Student: The target is a gluconate 2-dehydrogenase subunit 3 family protein from Gemmatimonadota: MARDGGGVYVSRVSVLAAVQPAFRAIAATVVPEAGTLDAGGWMELERIVEQALAPRSPRLQHQLVTLIRAIEWLPLLRYGRRFTRLDPRRRARVLEVLQNSPLLLLRRGFWGLRTLALMGYYARPAAAASIGYRADPRGWAARR

The starting design is a 70-residue minibinder: MTYEEQFIKLLVELGAHKDKHPLPIERYNELFDVFGKMLDEKLKDEEDKEFILDLVKSFAHKRFKVEEEQ

Structure prediction before any mutation:
Amino acid sequence: MARDGGGVYVSRVSVLAAVQPAFRAIAATVVPEAGTLDAGGWMELERIVEQALAPRSPRLQHQLVTLIRAIEWLPLLRYGRRFTRLDPRRRARVLEVLQNSPLLLLRRGFWGLRTLALMGYYARPAAAASIGYRADPRGWAARR
Amino acid sequence: MTYEEQFIKLLVELGAHKDKHPLPIERYNELFDVFGKMLDEKLKDEEDKEFILDLVKSFAHKRFKVEEEQ
């Protein structure tokens, strides 16, 4: 058989790939429900977030990645640990500092990350079951 | 119900109906109205709000077909 078993072919063109563990930790902090996702749930959340980011400028994408890296590494200064090594309470504290920062870029970045996490978690088809929403075959008209 | 809770319900509705029906312009406008009001509660700076609203617009435009803009 000529198949080489070189096996895994992976396309890596994504904004979040370089910062995935930190992004997941941030998302699970701002949307606690995301903390219970299995691997498939995380992949779908991330796919939705990538869809939101894809039409945005490379500058914005780089700014977001830079912010995620800053969140991952800056806690070393206060806690001696990266963000992904912090307990949930300290993670929330780190993000609260960004939320309340006098620096525009940090506040804007925080709300961007929170919005992306909300969209990624709650726009998954499986999320309807988690909150008891039942899709009506008539679609949008059913809200009435 | 808070604006954030309303926004979450709209996101869930969008996800549940993703490829089944075109998104009515009425629902598209409601999404941004609710989200804008949520941001007004949480943010003071208009440029911050505009930036965040654009993310939601990119999400909605890419993920859903809007009924009246065919």
């Amino acid at each position: 058989m000529a198949r080489d078993g070189g096996g895994v072919y992976v396309s890596r063109v994504s904004v979040l790939a370089a910062v995935q563990p930190a992004f997941r930790a941030i998302a699970a902090t701002v949307v606690p429900e995301a903390g219970t996702l299995d691997a498939g749930g995380w992949m779908e959340l991330e796919r939705i977030v990538e869809q939101a980011l894809a039409p945005r400028s490379p500058r914005l994408q780089h700014q977001l990645v830079t912010l995620i890296r800053a969140i991952e590494w800056l806690p070393l200064l206060r806690y001696g640990r990266r963000f992904t090594r912090l307990d949930p309470r300290r993670r929330a504290r780190v993000l609260e500092v960004l939320q309340n920062s006098p620096l525009l870029l940090l506040r804007r970045g925080f709300w961007g990350l929170r919005t992306l996490a909300l969209m990624g978690y709650y726009a998954r088809p499986a999320a309807a079951a988690s909150i008891g929403y039942r899709a009506d075959p008539r679609g949008w008209a059913a809200r009435r | 119900m808070t604006y954030e809770e309303q926004f979450i319900k709209l996101l869930v509705e969008l996800g549940a109906h993703k490829d089944k029906h075109p998104l009515p312009i009425e629902r598209y406008n409601e999404l941004f109205d609710v989200f804008g009001k949520m941001l007004d509660e949480k943010l003071k700076d208009e440029e911050d709000k505009e930036f965040i609203l654009d993310l939601v617009k990119s999400f909605a435009h890419k993920r859903f077909k809007v009924e009246e803009e065919q």

How does it sit?

Tutor: All structures and outcomes here are computed, not measured. The binder's helix 1 lies against target Y122 and Y133, and the following loop meets target W140. Helices 2 and 3 cover target W111, T115 and M119, with acidic side chains reaching nearby arginines.

Student: In helix 1, binder E4 forms a salt bridge with target R114. Does E4F help or hurt?

Tutor: It is predicted to hurt. Phenylalanine rests on target L118, which binder I8 stops touching, and probably cannot repay the lost charge pair.

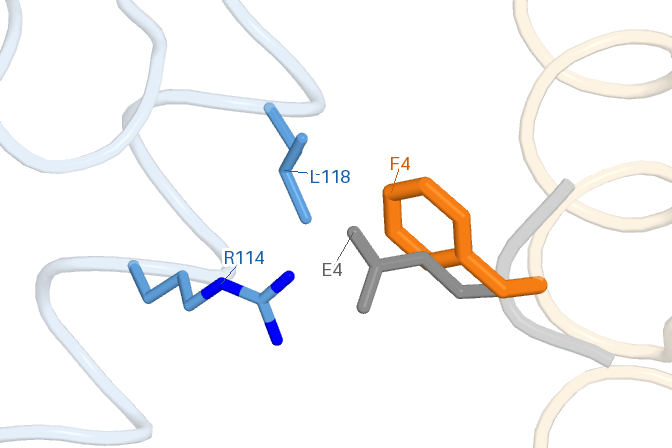
E4F beside target R114 and L118, with the old side chain gray, the new one orange and target residues blue. In every panel, a dashed line is a polar contact in that particular model; the text follows the consensus of the predictions, so the two can differ.

Student: Binder E13 touches target Y133 and W140 and pairs with R143. Is the binder improved by E13D?

Tutor: It appears not; predicted binding hardly changes. Aspartate keeps the salt bridge and hydrogen-bonds to target Y133, so the shorter reach seems sufficient.

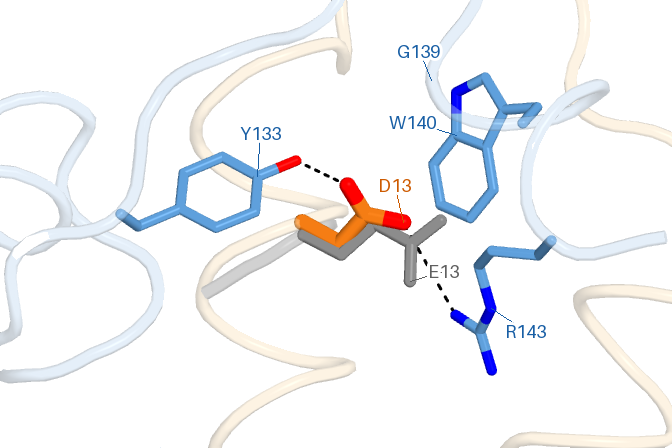
E13D with target Y133, W140 and R143.

Student: Binder A16 rests on target Y133. What is the net effect of A16E?

Tutor: Essentially none is predicted. Glutamate meets target A128 instead, and contacts gained and lost elsewhere may cancel.

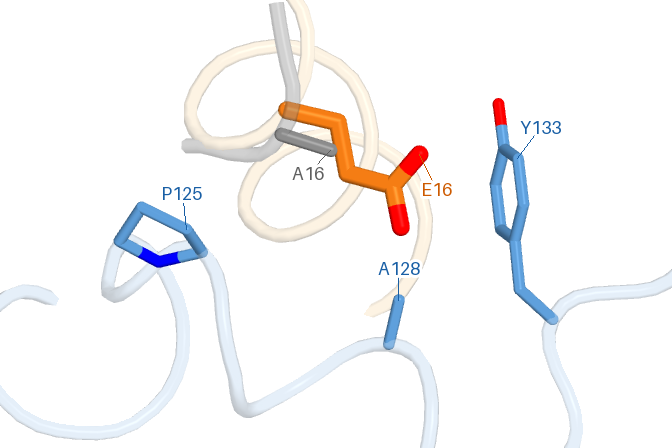
A16E near target P125, A128 and Y133, with the old binder laid onto the new pose.

Student: Binder G15 only grazes target A123 and P125. If built, would a G15Y candidate beat the running best?

Tutor: Probably not; it is expected to fall short. Tyrosine reaches target A123, but binder L11 loses target L118 and Y122, suggesting that the ring displaces helix 1.

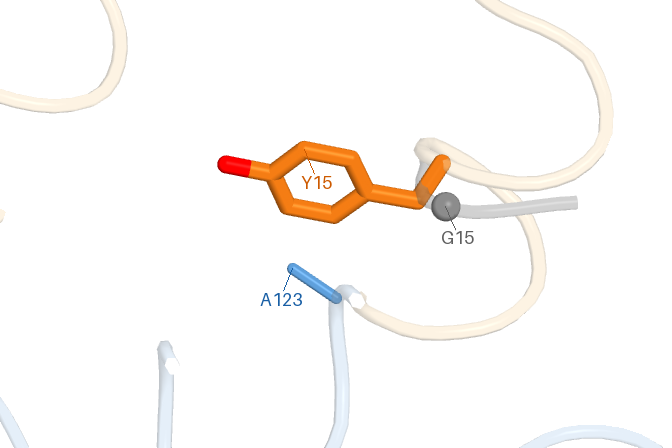
G15Y beside target A123.

Student: In helix 3, binder L55 lies against target R56 and G112. Does L55R bring stronger binding?

Tutor: No, predicted binding weakens, and the binder cannot be placed reliably. Target R56 may repel the added positive charge.

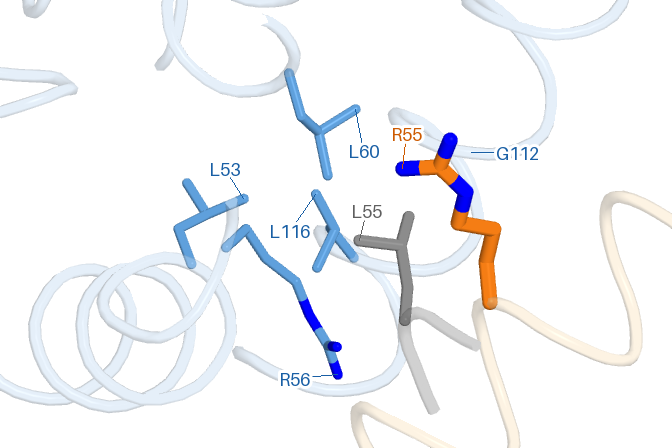
L55R with target R56, L60, G112 and L116.

Student: Nearby, binder I52 contacts target W111 and T115. Does I52R help or hurt?

Tutor: It hurts badly in the prediction, leaving no trustworthy pose. Burying a charge in this largely nonpolar patch is probably costly.

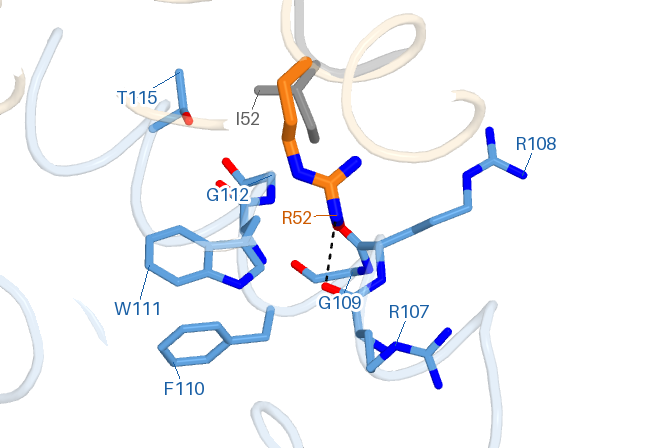
I52R with target R108, W111 and T115.

Student: Back in helix 1, binder L14 leans on target W140. Is the design improved by L14A?

Tutor: It appears so, by a large predicted margin, and this becomes the running best. Alanine only brushes target W140, while binder L11 shifts from target L118 to A123. Leucine may have crowded the tryptophan.

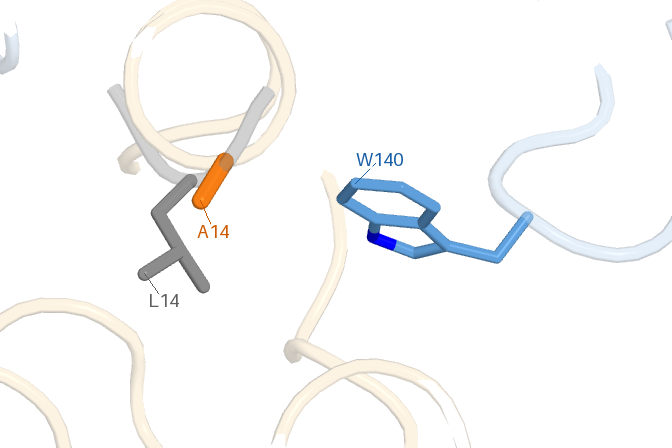
L14A beside target W140.

Student: Binder E4 pairs with target R114, E13 touches target Y133 and W140, K42 lies on target W111 near R114, and D45 skims target L104. What is the net effect of combining E4R, E13L, K42R and D45N?

Tutor: A large predicted loss, with no dependable pose. Removing three acids near an arginine-rich surface is a plausible cause, though no single swap can be blamed.

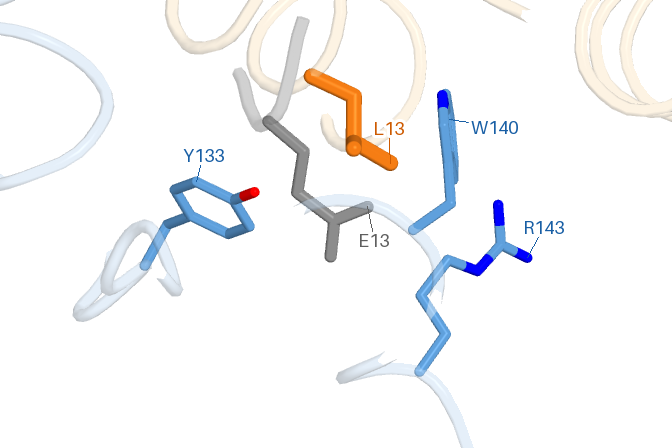
E13L with target Y133, W140 and R143.

Student: In the binder's loop, L23 touches target W140. Would L23Y beat the running best?

Tutor: Probably not; modelled binding is weaker. Tyrosine still meets target W140, and contacts appear elsewhere, so the contacts don't explain the loss.

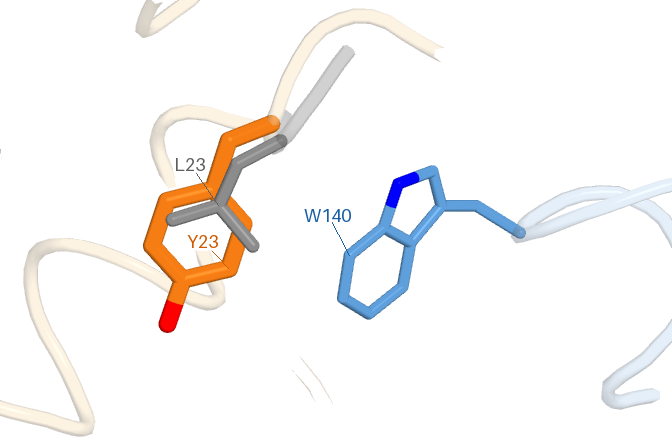
L23Y beside target W140.

Student: Binder G15 grazes target A123, P24 touches target W140, and D48 and D54 pair with target R108 and R56, respectively. Do G15I, P24V, D48Y and D54Y together strengthen binding?

Tutor: No, predicted binding weakens sharply, and the pose is uncertain. Lost salt bridges or bulk at position 15 could contribute, but their effects can't be separated.

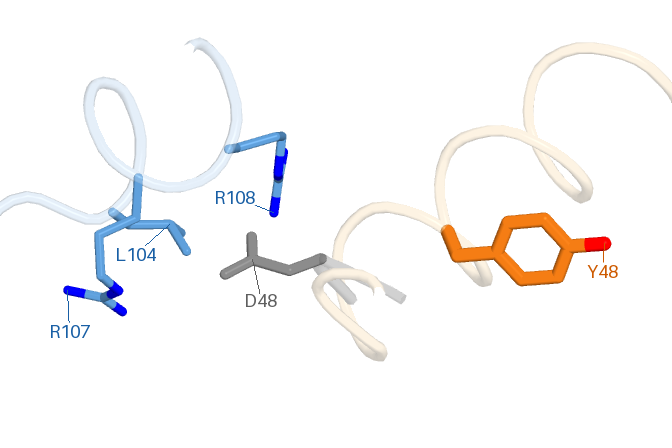
D48Y near target L104, R107 and R108, with the variant laid onto the earlier design's pose.

Student: Binder R27 touches target W140, K42 and I52 share target W111, and R63 meets target I48 and Q51. Does combining R27A, K42E, I52L and R63H help or hurt?

Tutor: Neither, by prediction. Those contacts all survive. Position 52 loses target T115 while binder E30 gains a salt bridge to target R143, so the changes may balance.

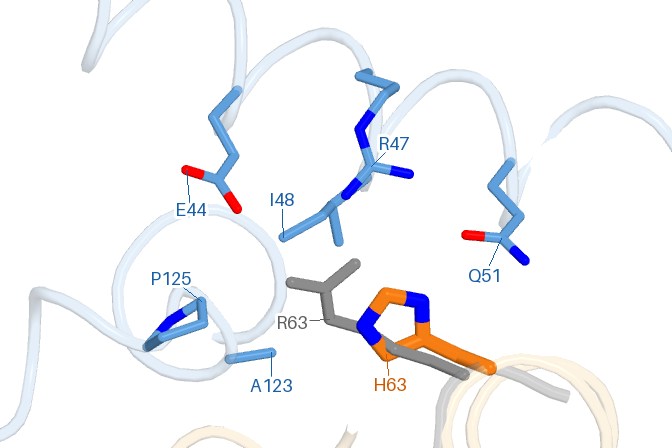
R63H with target R47, I48, Q51 and A123.

Student: In the running best, E13 rests against target Y133 and W140. Is the binder improved by E13Q?

Tutor: Apparently not; computed binding stays about level. Glutamine keeps both contacts, suggesting that the charge is dispensable here.

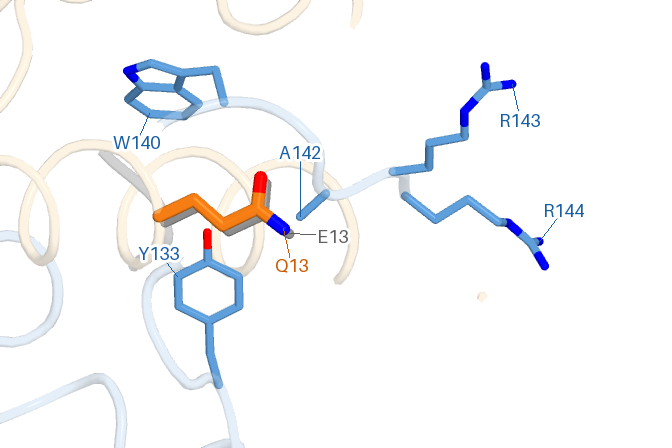
E13Q with target Y133, W140 and R143.

Student: In helix 1, binder I8 sits on target L118 and Y122. What is the net effect of I8E?

Tutor: A predicted loss. Glutamate touches the same residues, but its charge probably suits their greasy surfaces poorly.

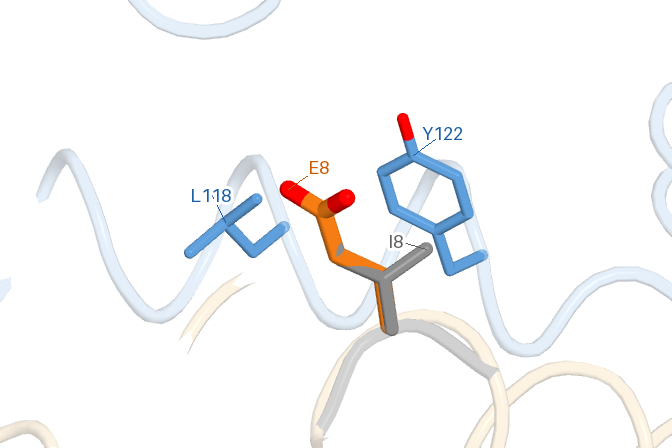
I8E with target L118 and Y122.

Student: Binder A14 just brushes target W140. Would A14G beat the running best?

Tutor: Probably not; it is expected to bind less well. Glycine makes no lasting contact, and salt bridges to target R108 and R56 disappear. Its flexibility may unsettle helix 1.

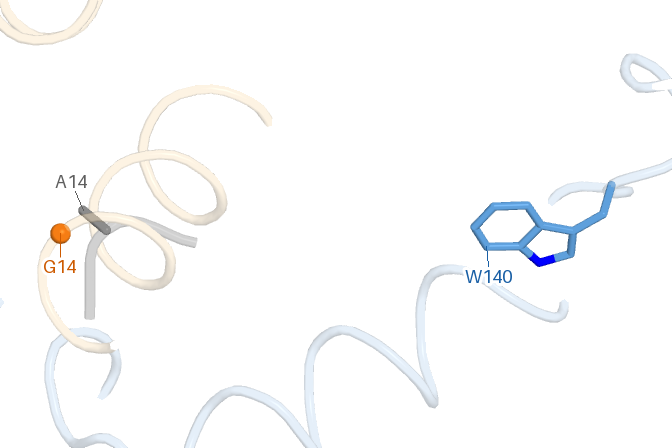
A14G beside target W140.

Student: In helix 3, binder R63 touches target I48 and hydrogen-bonds to target Q51. Does R63Y bring stronger binding?

Tutor: Yes, stronger binding is predicted, and R63Y joins L14A in the running best. Tyrosine lies against target I48 and A123 and hydrogen-bonds to the latter's backbone. A ring tipped with a hydroxyl seems to serve both roles.

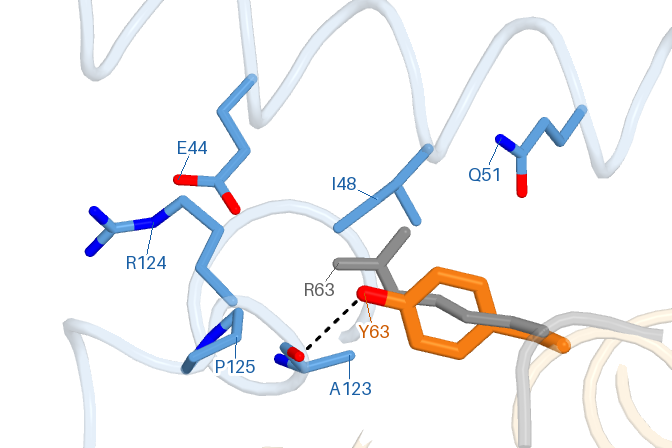
R63Y with target I48, Q51 and A123.

Student: Binder G15 still makes only glancing contact with target A123 and P125. Does G15M help or hurt?

Tutor: It is predicted to hurt greatly. Methionine reaches target A123, but binder P22 loses its backbone hydrogen bond to target W140, and F35 leaves target T115. Again, there seems too little room.

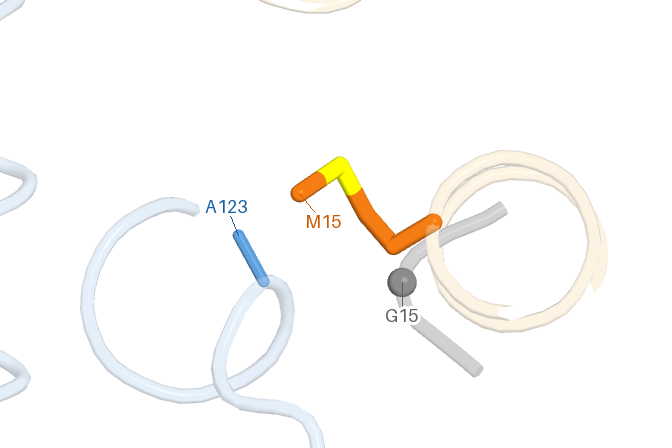
G15M beside target A123.

Student: Binder G15 grazes target A123, R27 touches target W140, I52 meets target W111 and T115, and V56 meets target T115 and M119. Is the binder improved by G15S, R27E, I52L and V56A together?

Tutor: It appears so; predicted binding improves, and all four are kept. S15 hydrogen-bonds to the backbone of target Y122 and A123. Binder E27, E13 and E30 form salt bridges with target R143. L52 keeps target W111 and A56 keeps target M119, though both leave T115. The new polar contacts may explain the gain, but no swap is isolated.

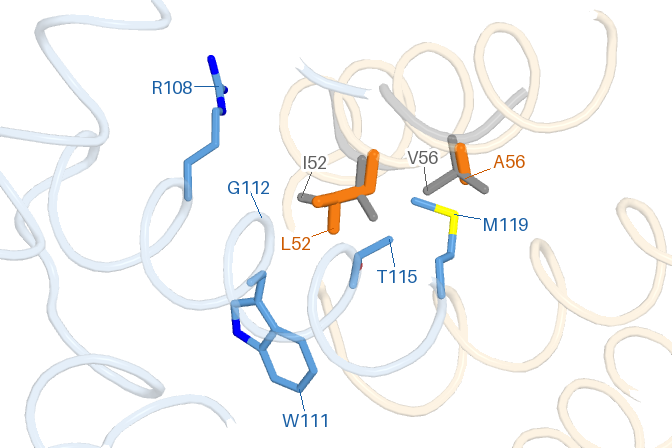
I52L and V56A with target W111, T115 and M119.

Student: Which candidate is best overall?

Tutor: That one, carrying L14A, G15S, R27E, I52L, V56A and R63Y. It is predicted to bind far better than the start, with a confidently modelled interface: MTYEEQFIKLLVEASAHKDKHPLPIEEYNELFDVFGKMLDEKLKDEEDKEFLLDLAKSFAHKYFKVEEEQ

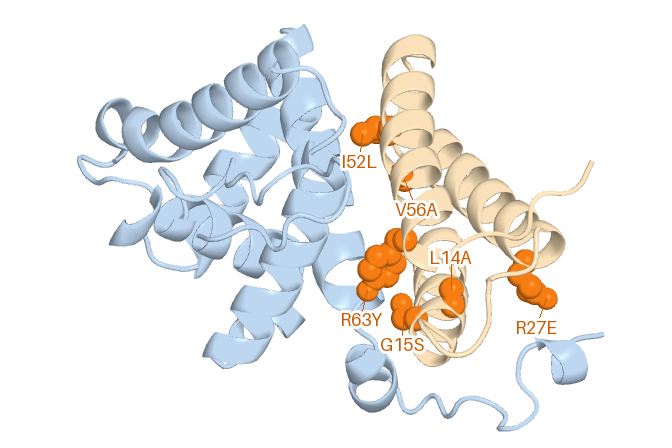
The whole final complex, with the target pale blue, the binder pale orange and side chains that differ from the start as orange spheres.

Student: So what does this target want from a binder?

Tutor: The predictions favor a nonpolar core edged with acids. Binder I8, L11 and V12 cover target Y122, while H17 and loop residues 22 to 24 surround target W140. Binder F51, L52, L55 and F59 cover the patch containing target L60, W111, L116 and M119, and tyrosine at 63 adds packing and a hydrogen bond. Acids at binder positions 4, 27, 48 and 54 meet target R114, R143, R108 and R56, respectively.

They also favor small side chains where helix 1 comes close: alanine at 14, over leucine or glycine, and glycine or serine at 15, though serine appears only alongside other swaps. Avoid bulk at 15, glutamate at 8, arginine at 52 or 55, and giving up the acid at 4.